Designing a minibinder for a Corynebacterium DUF2190 protein

The target is a DUF2190 domain-containing protein from Corynebacterium, possibly a single domain of the full protein. The binder covers a surface of short strands and loops, where exposed leucines and a tyrosine lie among charged side chains and accessible backbone groups. All structures and binding effects here are computed estimates, and none has been tested by experiment.

Target sequence: MHYTNQAKDLFNPGTDLTAAASAPVAGKTFVTISGAPTRGLFQVATATPGTTALGVAKYDAATGDLVGIARGHRIITVTAGEALPAGTTVQVGTNGQAVALTDGTPVGITMDTAAAGTDCYIALR

Starting binder, 80 residues: HHLSSSKLLMLKIIEQIFDLTKEILKKNPDYEENLQFFDSVVHSIMNQVMEIVDEDDEEDQEFMNRVKKLANKYFDIIFQ

This is the structural model for those sequences.
């Protein structure tokens, strides 16, 4: 037993994470943990609207495929689920797309204005 | 699936990187360390590929898909 109850870092802050998709995932959308690790790989799927997110899928992945996850405090493209003015706090919307914060969990802030369905630079929370 | 000669050369180089990764990891019995090393290789390759591909270009997207397939293939080979 250790006197300080030391925590262990598994991955460095701000680094990408390679995970396995448990269902089809579109790049530039929010993802979350979908189950326990399989073969040591964290399992991810599209984040549910209004909920927290692990991060953003960096490219498309089919079920069972590897997918890179952008996480931590960084700026990355996310598909806008609606028109988003610059400086808007966002939450997860339908299909893991960014929408303006209402009653969900905030996941980032827009760094520029984006039309619905286009790429939006988001500073991830 | 017509890739330019430069894209075909890049795929060969990427496959060679994965082959080398496989040879390195065969010598290390620590499963968790091997996963972390493989993870760093995959995201480094994917990030560099993403810097040169245009998501609206069909040839670039085919190239990207073949790189993803290589990563998936080598994960299965290395981590059975």
């Amino acid at each position: 037993m250790h006197y300080t109850n030391q925590a262990k870092d598994l991955f460095n802050p701000g680094t990408d994470l390679t995970a396995a998709a448990s269902a089809p995932v579109a790049g530039k959308t929010f993802v979350t943990i979908s189950g326990a690790p399989t073969r040591g790989l964290f399992q991810v799927a599209t984040a549910t609207p209004g909920t927290t997110a692990l991060g953003v899928a960096k490219y498309d992945a089919a079920t069972g495929d590897l997918v890179g996850i952008a996480r931590g405090h960084r700026i990355i493209t996310v598909t806008a689920g609606e028109a988003l003015p610059a400086g808007t706090t966002v939450q997860v919307g339908t299909n893991g797309q960014a929408v303006a914060l209402t009653d969900g969990t905030p996941v980032g802030i827009t760094m520029d204005t984006a039309a619905a369905g286009t790429d939006c630079y988001i500073a991830l929370r | 699936h017509h890739l330019s000669s430069s894209k075909l050369l890049m795929l060969k180089i990427i496959e060679q990187i994965f082959d080398l990764t496989k040879e390195i990891l065969k010598k290390n019995p620590d499963y968790e360390e091997n996963l972390q090393f493989f993870d760093s290789v995959v995201h480094s390759i994917m990030n560099q590929v993403m810097e040169i591909v245009d998501e609206d270009d069909e040839e670039d997207q085919e190239f990207m898909n073949r790189v993803k397939k290589l990563a998936n293939k080598y994960f299965d080979i290395i981590f059975q």

The binder meets this surface mainly with its second and third helices. Helix 2 runs past the target's Arg39, Gly40, Thr18, Asp16, Lys58 and Tyr59, while helix 3 lies against the target's Tyr59, Asp60, Asp65, Leu66, Leu41 and Arg39. Each step mutates the binder and compares the result with the reference, the best design up to that point.

1. What happens when Asn47 is mutated to Phe? Predicted affinity falls, and the starting design remains the reference. Asn47, in helix 2, hydrogen bonds to the target's Asp16 and Lys58, whereas the mutant cannot be placed reliably on the target. A bulky ring with no hydrogen-bonding groups probably suits this charged spot poorly.

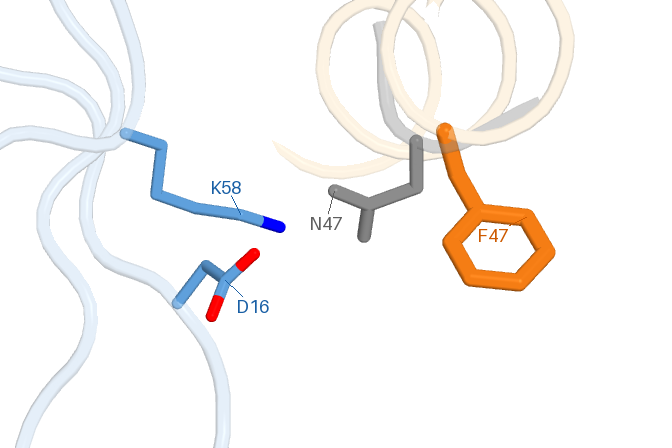
Asn47 to Phe beside the target's Asp16 and Lys58, with the old side chain gray, the new one orange and target residues blue. Each close-up shows one of several predicted models, with close polar atoms joined by dashes; only those that persist from model to model count as bonds in the text.

2. How does the binder respond to Asp39 to Pro, Glu55 to Lys and Asn72 to Phe? Computed binding goes down sharply, so all three are dropped. The original residues hydrogen bond to the target's Thr18, form a salt bridge with its Lys28 and hydrogen bond to its Asp65 and Leu66 backbone, respectively. The mutant has no dependable bound position. Proline in a helix, a reversed charge and a lost amide are all plausible causes.

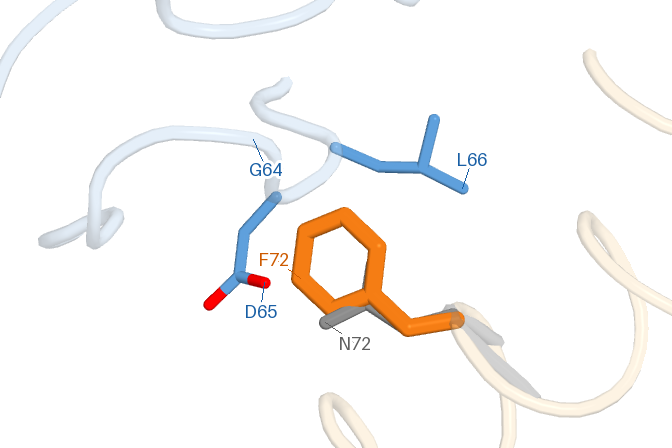
Asn72 to Phe near the target's Gly64, Asp65 and Leu66, with the variant laid onto the earlier design's pose.

3. What about Ala71 to Met, in helix 3? The design ranks higher and becomes the reference. Alanine only grazes the target's Leu66, but methionine rests against both Leu66 and Tyr59. The longer, flexible nonpolar side chain apparently fills space between two hydrophobic target residues.

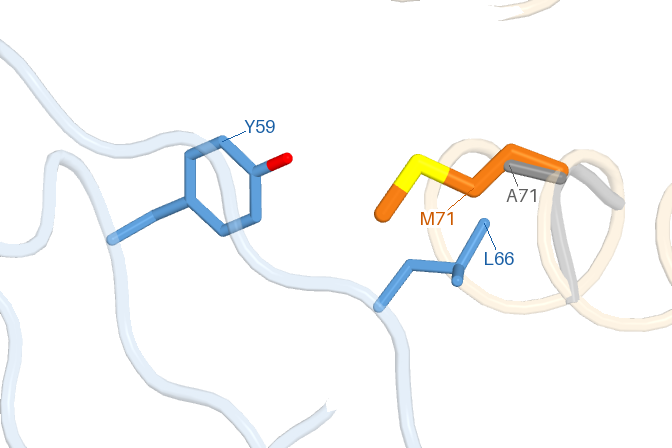
Ala71 to Met with the target's Tyr59 and Leu66.

4. Where do Asn47 to Lys, Glu55 to Thr and Asp76 to Ser lead? Together they are predicted to be very harmful, and the reference stays. They replace a hydrogen-bond partner of the target's Lys58 and the salt-bridge partners of its Lys28 and Arg39, leaving the binding mode uncertain. The shift toward positive charge probably clashes with these basic residues, though no single mutation is isolated.

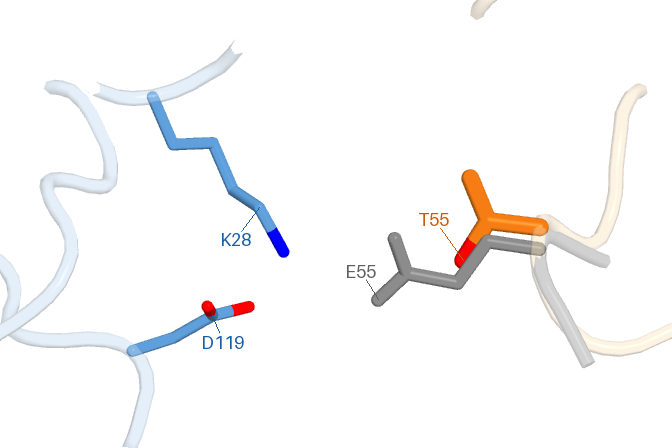
Glu55 to Thr near the target's Lys28 and Asp119.

5. What is the effect of Tyr31 to His, Glu32 to Phe and Asp76 to Asn? Predicted affinity falls, and none is kept. Tyr31 lies against the target's Arg39 and hydrogen bonds to its backbone, while histidine only brushes that loop. Phe32 gives up glutamate's salt bridge to the target's Lys8 and its contact with Leu10. Asn76 still hydrogen bonds to the target's Arg39, but without the charge. The lost charge pairs may account for the decline.

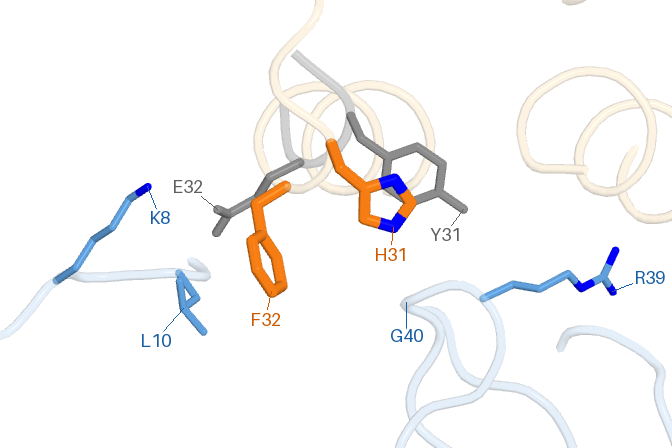
Glu32 to Phe and Tyr31 to His with the target's Lys8, Leu10, Arg39 and Gly40.

6. How does Asn72 to His fare on its own? It ranks far lower and is discarded. In helix 3, the asparagine sits against the target's Asp65 and hydrogen bonds to the backbone of Leu66. With histidine, the model no longer settles on a trustworthy complex. Histidine can also hydrogen bond, so the size and geometry of the small amide seem to matter.

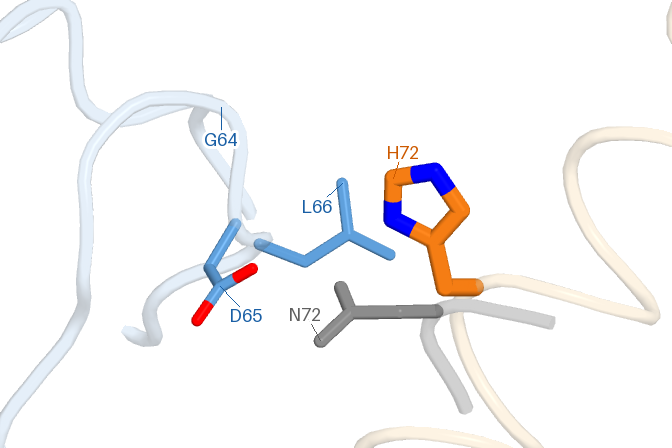
Asn72 to His beside the target's Gly64, Asp65 and Leu66.

7. What follows from Met50 to Gln, Phe75 to Trp and Phe79 to Met? Computed binding goes down steeply, leaving the reference unchanged. Gln50 keeps contact with the target's Tyr59 and trades packing against Lys58 for a bond to its backbone. Trp75 retains the target's Leu41 and Leu66, reaches Thr18, and bonds to the Arg39 backbone instead of lying against that residue. Met79 loses a faint touch on the same arginine, while binder Leu35 gains the target's Phe11. These contacts do not explain so large a drop.

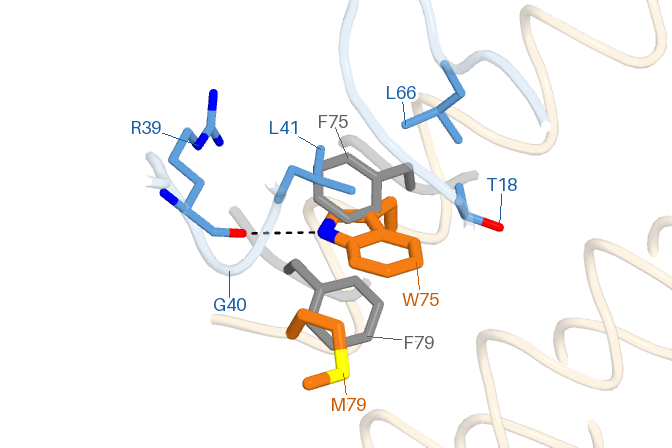
Phe75 to Trp and Phe79 to Met with the target's Thr18, Arg39, Gly40, Leu41 and Leu66.

8. Consider Glu32 to Val, Leu35 to Phe and Phe79 to Leu: how do they compare? Predicted affinity falls a long way, and the set is dropped. In the reference, Glu32 pairs with the target's Lys8, Leu35 sits against its Gly40 and Phe79 skims its Arg39. The mutant's placement is too uncertain to read. Crowding at position 35 or the missing salt bridge could be responsible.

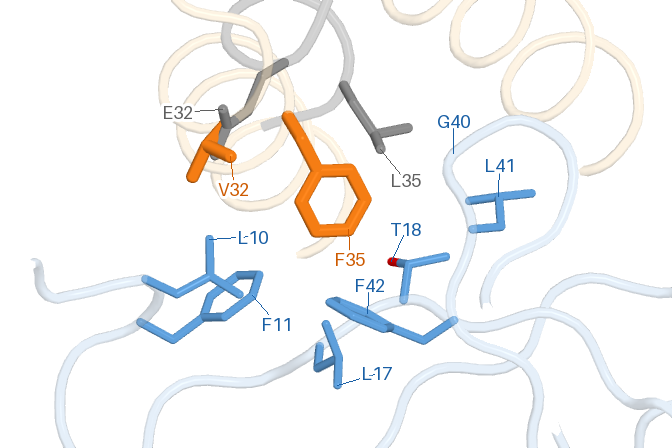
Leu35 to Phe and Glu32 to Val among the target's Leu10, Phe11, Leu17, Thr18, Gly40, Leu41 and Phe42.

9. What do Leu35 to Ile, Asn47 to Glu and Lys68 to Leu do? The combination is predicted to be harmful and is not kept. Ile35 adds the target's Leu41 to its Gly40 contact, and binder His43 gains a hydrogen bond to the target's Asp16. However, Glu47 loses the bond to the target's Lys58, and Leu68 stays against Tyr59 but cannot bond to the Asp60 backbone as lysine does. Those polar losses may outweigh the gains.

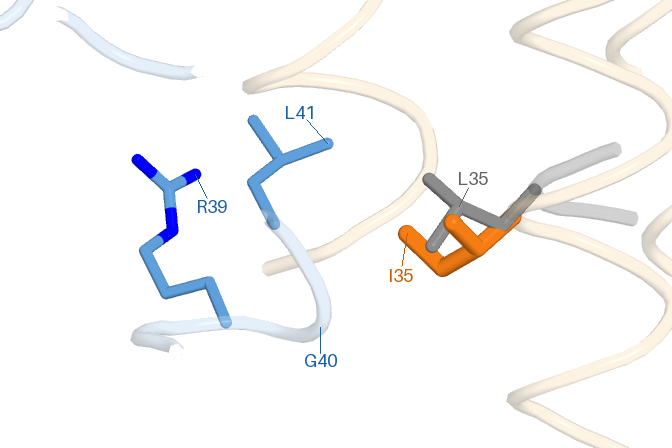
Leu35 to Ile beside the target's Arg39, Gly40 and Leu41.

10. Does Glu55 to Asp, in the loop between helices 2 and 3, make a difference? It is predicted to be harmless but no improvement, so glutamate stays. The shorter acid keeps the salt bridge to the target's Lys28 and is no longer close to the like charge of its Asp119. Either acid appears to serve here.

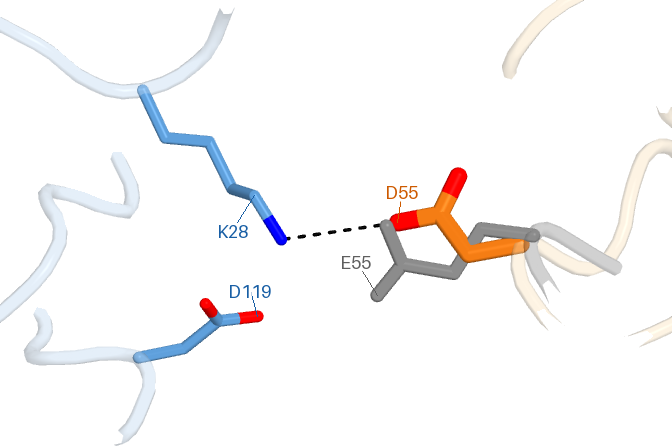
Glu55 to Asp with the target's Lys28 and Asp119.

11. And Tyr31 to Glu, in helix 2? Computed binding is about unchanged, and the reference keeps its tyrosine. Glutamate makes no lasting contact with the target, giving up both the packing against Arg39 and the bond to its backbone. The contacts do not explain why this costs so little, although general attraction to the arginine might compensate.

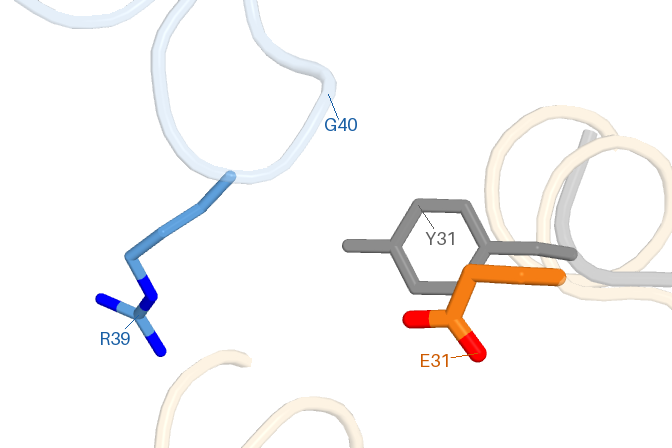
Tyr31 to Glu near the target's Arg39 and Gly40.

12. What comes of Gln36 to Arg, Met64 to Gln and Phe75 to His? The design ranks much lower and is set aside. In the reference, Gln36 touches the target's Leu10 and bonds to its backbone, Met64 rests on its Tyr59, and Phe75 covers its Arg39, Leu41 and Leu66. No reliable complex emerges for the mutant. Making two hydrophobic contact residues polar is one likely reason.

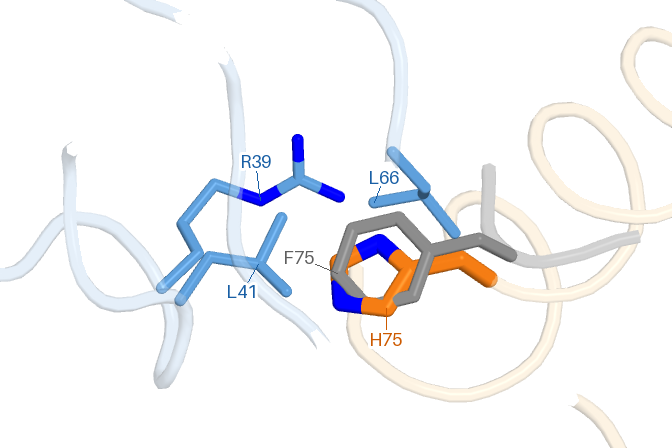
Phe75 to His with the target's Arg39, Leu41 and Leu66.

13. How do Asp39 to Glu, His43 to Thr and Arg66 to Glu play out? Predicted affinity rises, and all three enter the reference. Glu39 keeps aspartate's contacts with the target's Phe11 and Thr18 and the bond to the Thr18 backbone, but not the bond to its side chain. Thr43 touches only the target's Asp16, where histidine also reaches Leu17 and Thr18 and makes hydrogen bonds. Binder position 66 stays out of steady contact. Elsewhere, the binder's Phe79 gains a backbone hydrogen bond with the target's Arg39, and its Gln36 loses the bond to the target's Leu10. The contacts do not clearly explain the gain, and no single mutation can take credit.

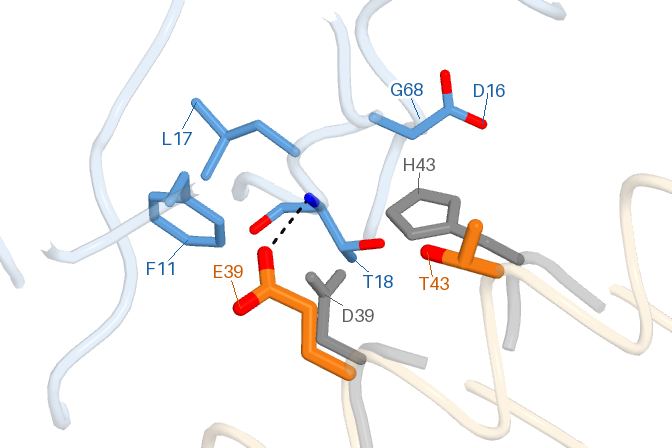
Asp39 to Glu and His43 to Thr with the target's Phe11, Asp16, Leu17, Thr18 and Gly68.

14. What happens with Tyr31 to Glu, Glu39 to Ile and Asn72 to Met? Computed binding goes down, so the reference holds. Glu31 again leaves the target's Arg39. Ile39 still touches the target's Thr18 but loses Phe11 and the backbone bond, and Met72 makes only glancing contacts, with no bond to the target's Leu66. Binder Val42 picks up that leucine, but Phe75 loses it, and Met71 loses the target's Tyr59. Removing the bonds to the target's backbone may loosen the neighboring packing.

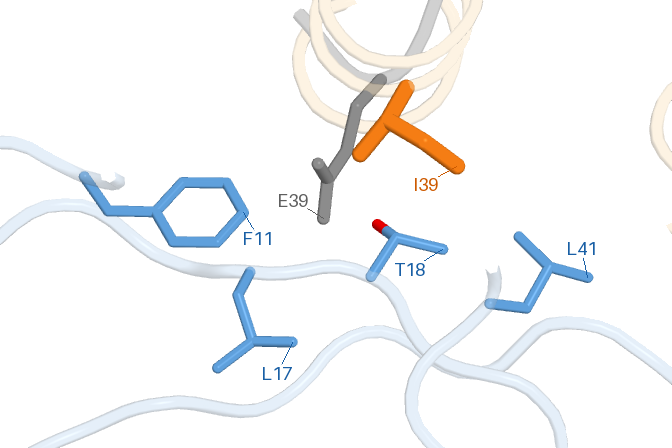
Glu39 to Ile with the target's Phe11, Leu17, Thr18 and Leu41.

15. How does Tyr31 to Leu compare? It ranks lower, and tyrosine is retained. Leucine holds none of the tyrosine's contacts with the target's Arg39, and the backbone hydrogen bond between binder Phe79 and that arginine also disappears. Since glutamate is tolerated in step 11, losing the ring cannot be the whole explanation. The missing polarity or the changed reference may matter.

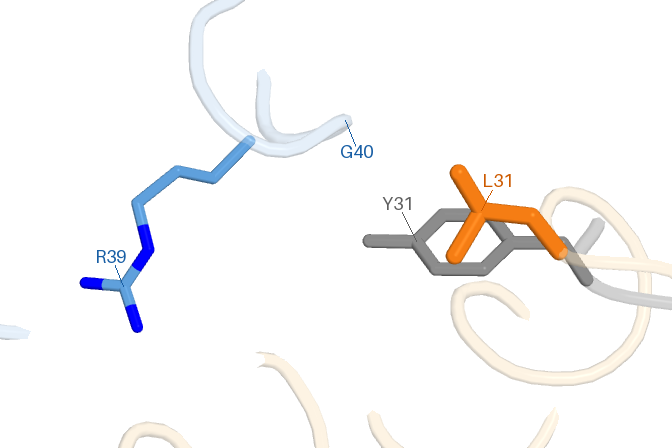
Tyr31 to Leu near the target's Arg39 and Gly40.

16. What about Pro29 to Asp, Leu35 to Ile and Met50 to Leu? The set is predicted to be helpful and becomes the reference. Loop position 29 makes no regular target contact with either residue. Ile35 meets the target's Gly40 and Leu41, and Leu50 its Lys58 and Tyr59, just as their predecessors do. The new contacts arise elsewhere: binder Glu39 reaches the target's Leu41, and binder Val42 its Thr18 and Leu66. Helix 2 may seat more snugly, but the cause is not isolated, and Ile35 also appears in the lower-ranked step 9.

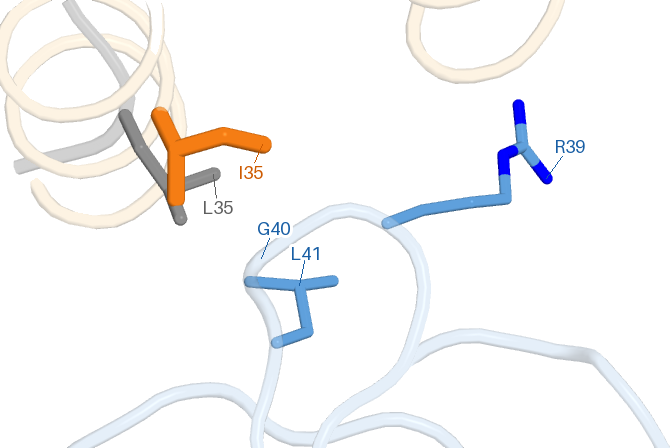
Leu35 to Ile with the target's Arg39, Gly40 and Leu41.

17. What results from Phe38 to Ile, Asn47 to Ser and Asp76 to Glu? Predicted affinity falls sharply, and the mutations are dropped. Ile38 loses a light touch on the target's Leu66, Ser47 no longer bonds to its Asp16 and Lys58, and Glu76 fails to keep the salt bridge to its Arg39. Binder Glu32 gains a salt bridge to the target's Lys8, but Tyr31 and Ile35 lose their hold on the target's Arg39 and Gly40. Side-chain length may matter even when polarity or charge is preserved.

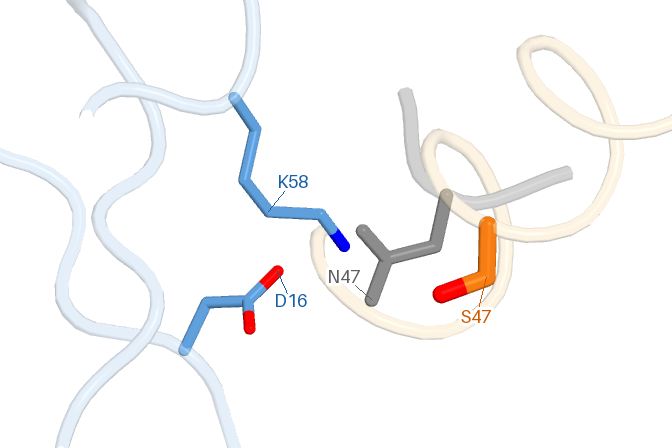
Asn47 to Ser beside the target's Asp16 and Lys58.

The best design is the one from step 16, which ranks far higher than the start and has a confidently predicted interface. It carries Ala71 to Met from step 3; Asp39 to Glu, His43 to Thr and Arg66 to Glu from step 13; and Pro29 to Asp, Leu35 to Ile and Met50 to Leu from step 16.

Final binder: HHLSSSKLLMLKIIEQIFDLTKEILKKNDDYEENIQFFESVVTSIMNQVLEIVDEDDEEDQEFMNEVKKLMNKYFDIIFQ

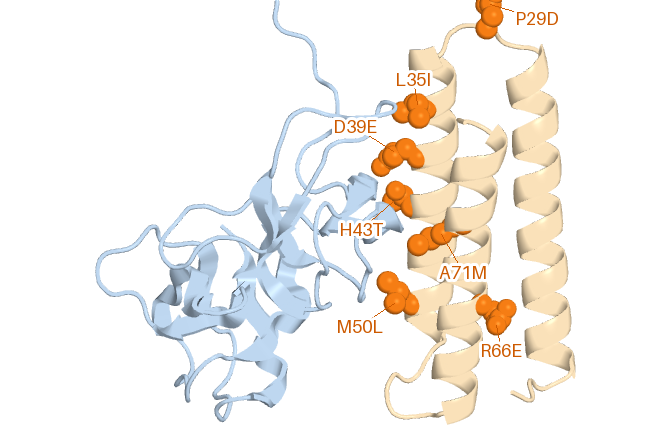
The final complex, with the target pale blue, the binder pale orange and side chains that differ from the start as orange spheres.

For this target, the predictions favor nonpolar side chains over its Tyr59, Leu66 and Leu41. The binder supplies Ile35, Val42, Met46, Leu50, Met64, Met71 and Phe75, and Met71 is the only mutation predicted to help on its own.

Around that patch, they favor polar groups of the right reach. Binder Asn72 bonds to the target's Leu66 backbone, Asn47 to its Asp16 and Lys58, Glu39 and Thr43 to its Thr18, and Lys68 to its Asp60 backbone. The target's Lys28 takes either acid at binder position 55, and its Arg39 is met by Asp76 and Tyr31, although glutamate at 31 is tolerated in one background.

Above all, the predictions argue against replacing Asn47 or Asn72, since every design that does so ranks lower. With less certainty, because those mutations come in groups, they also discourage removing the binder's acids at 55 and 76, adding bulk at 35, and swapping Phe75 for a larger or more polar ring.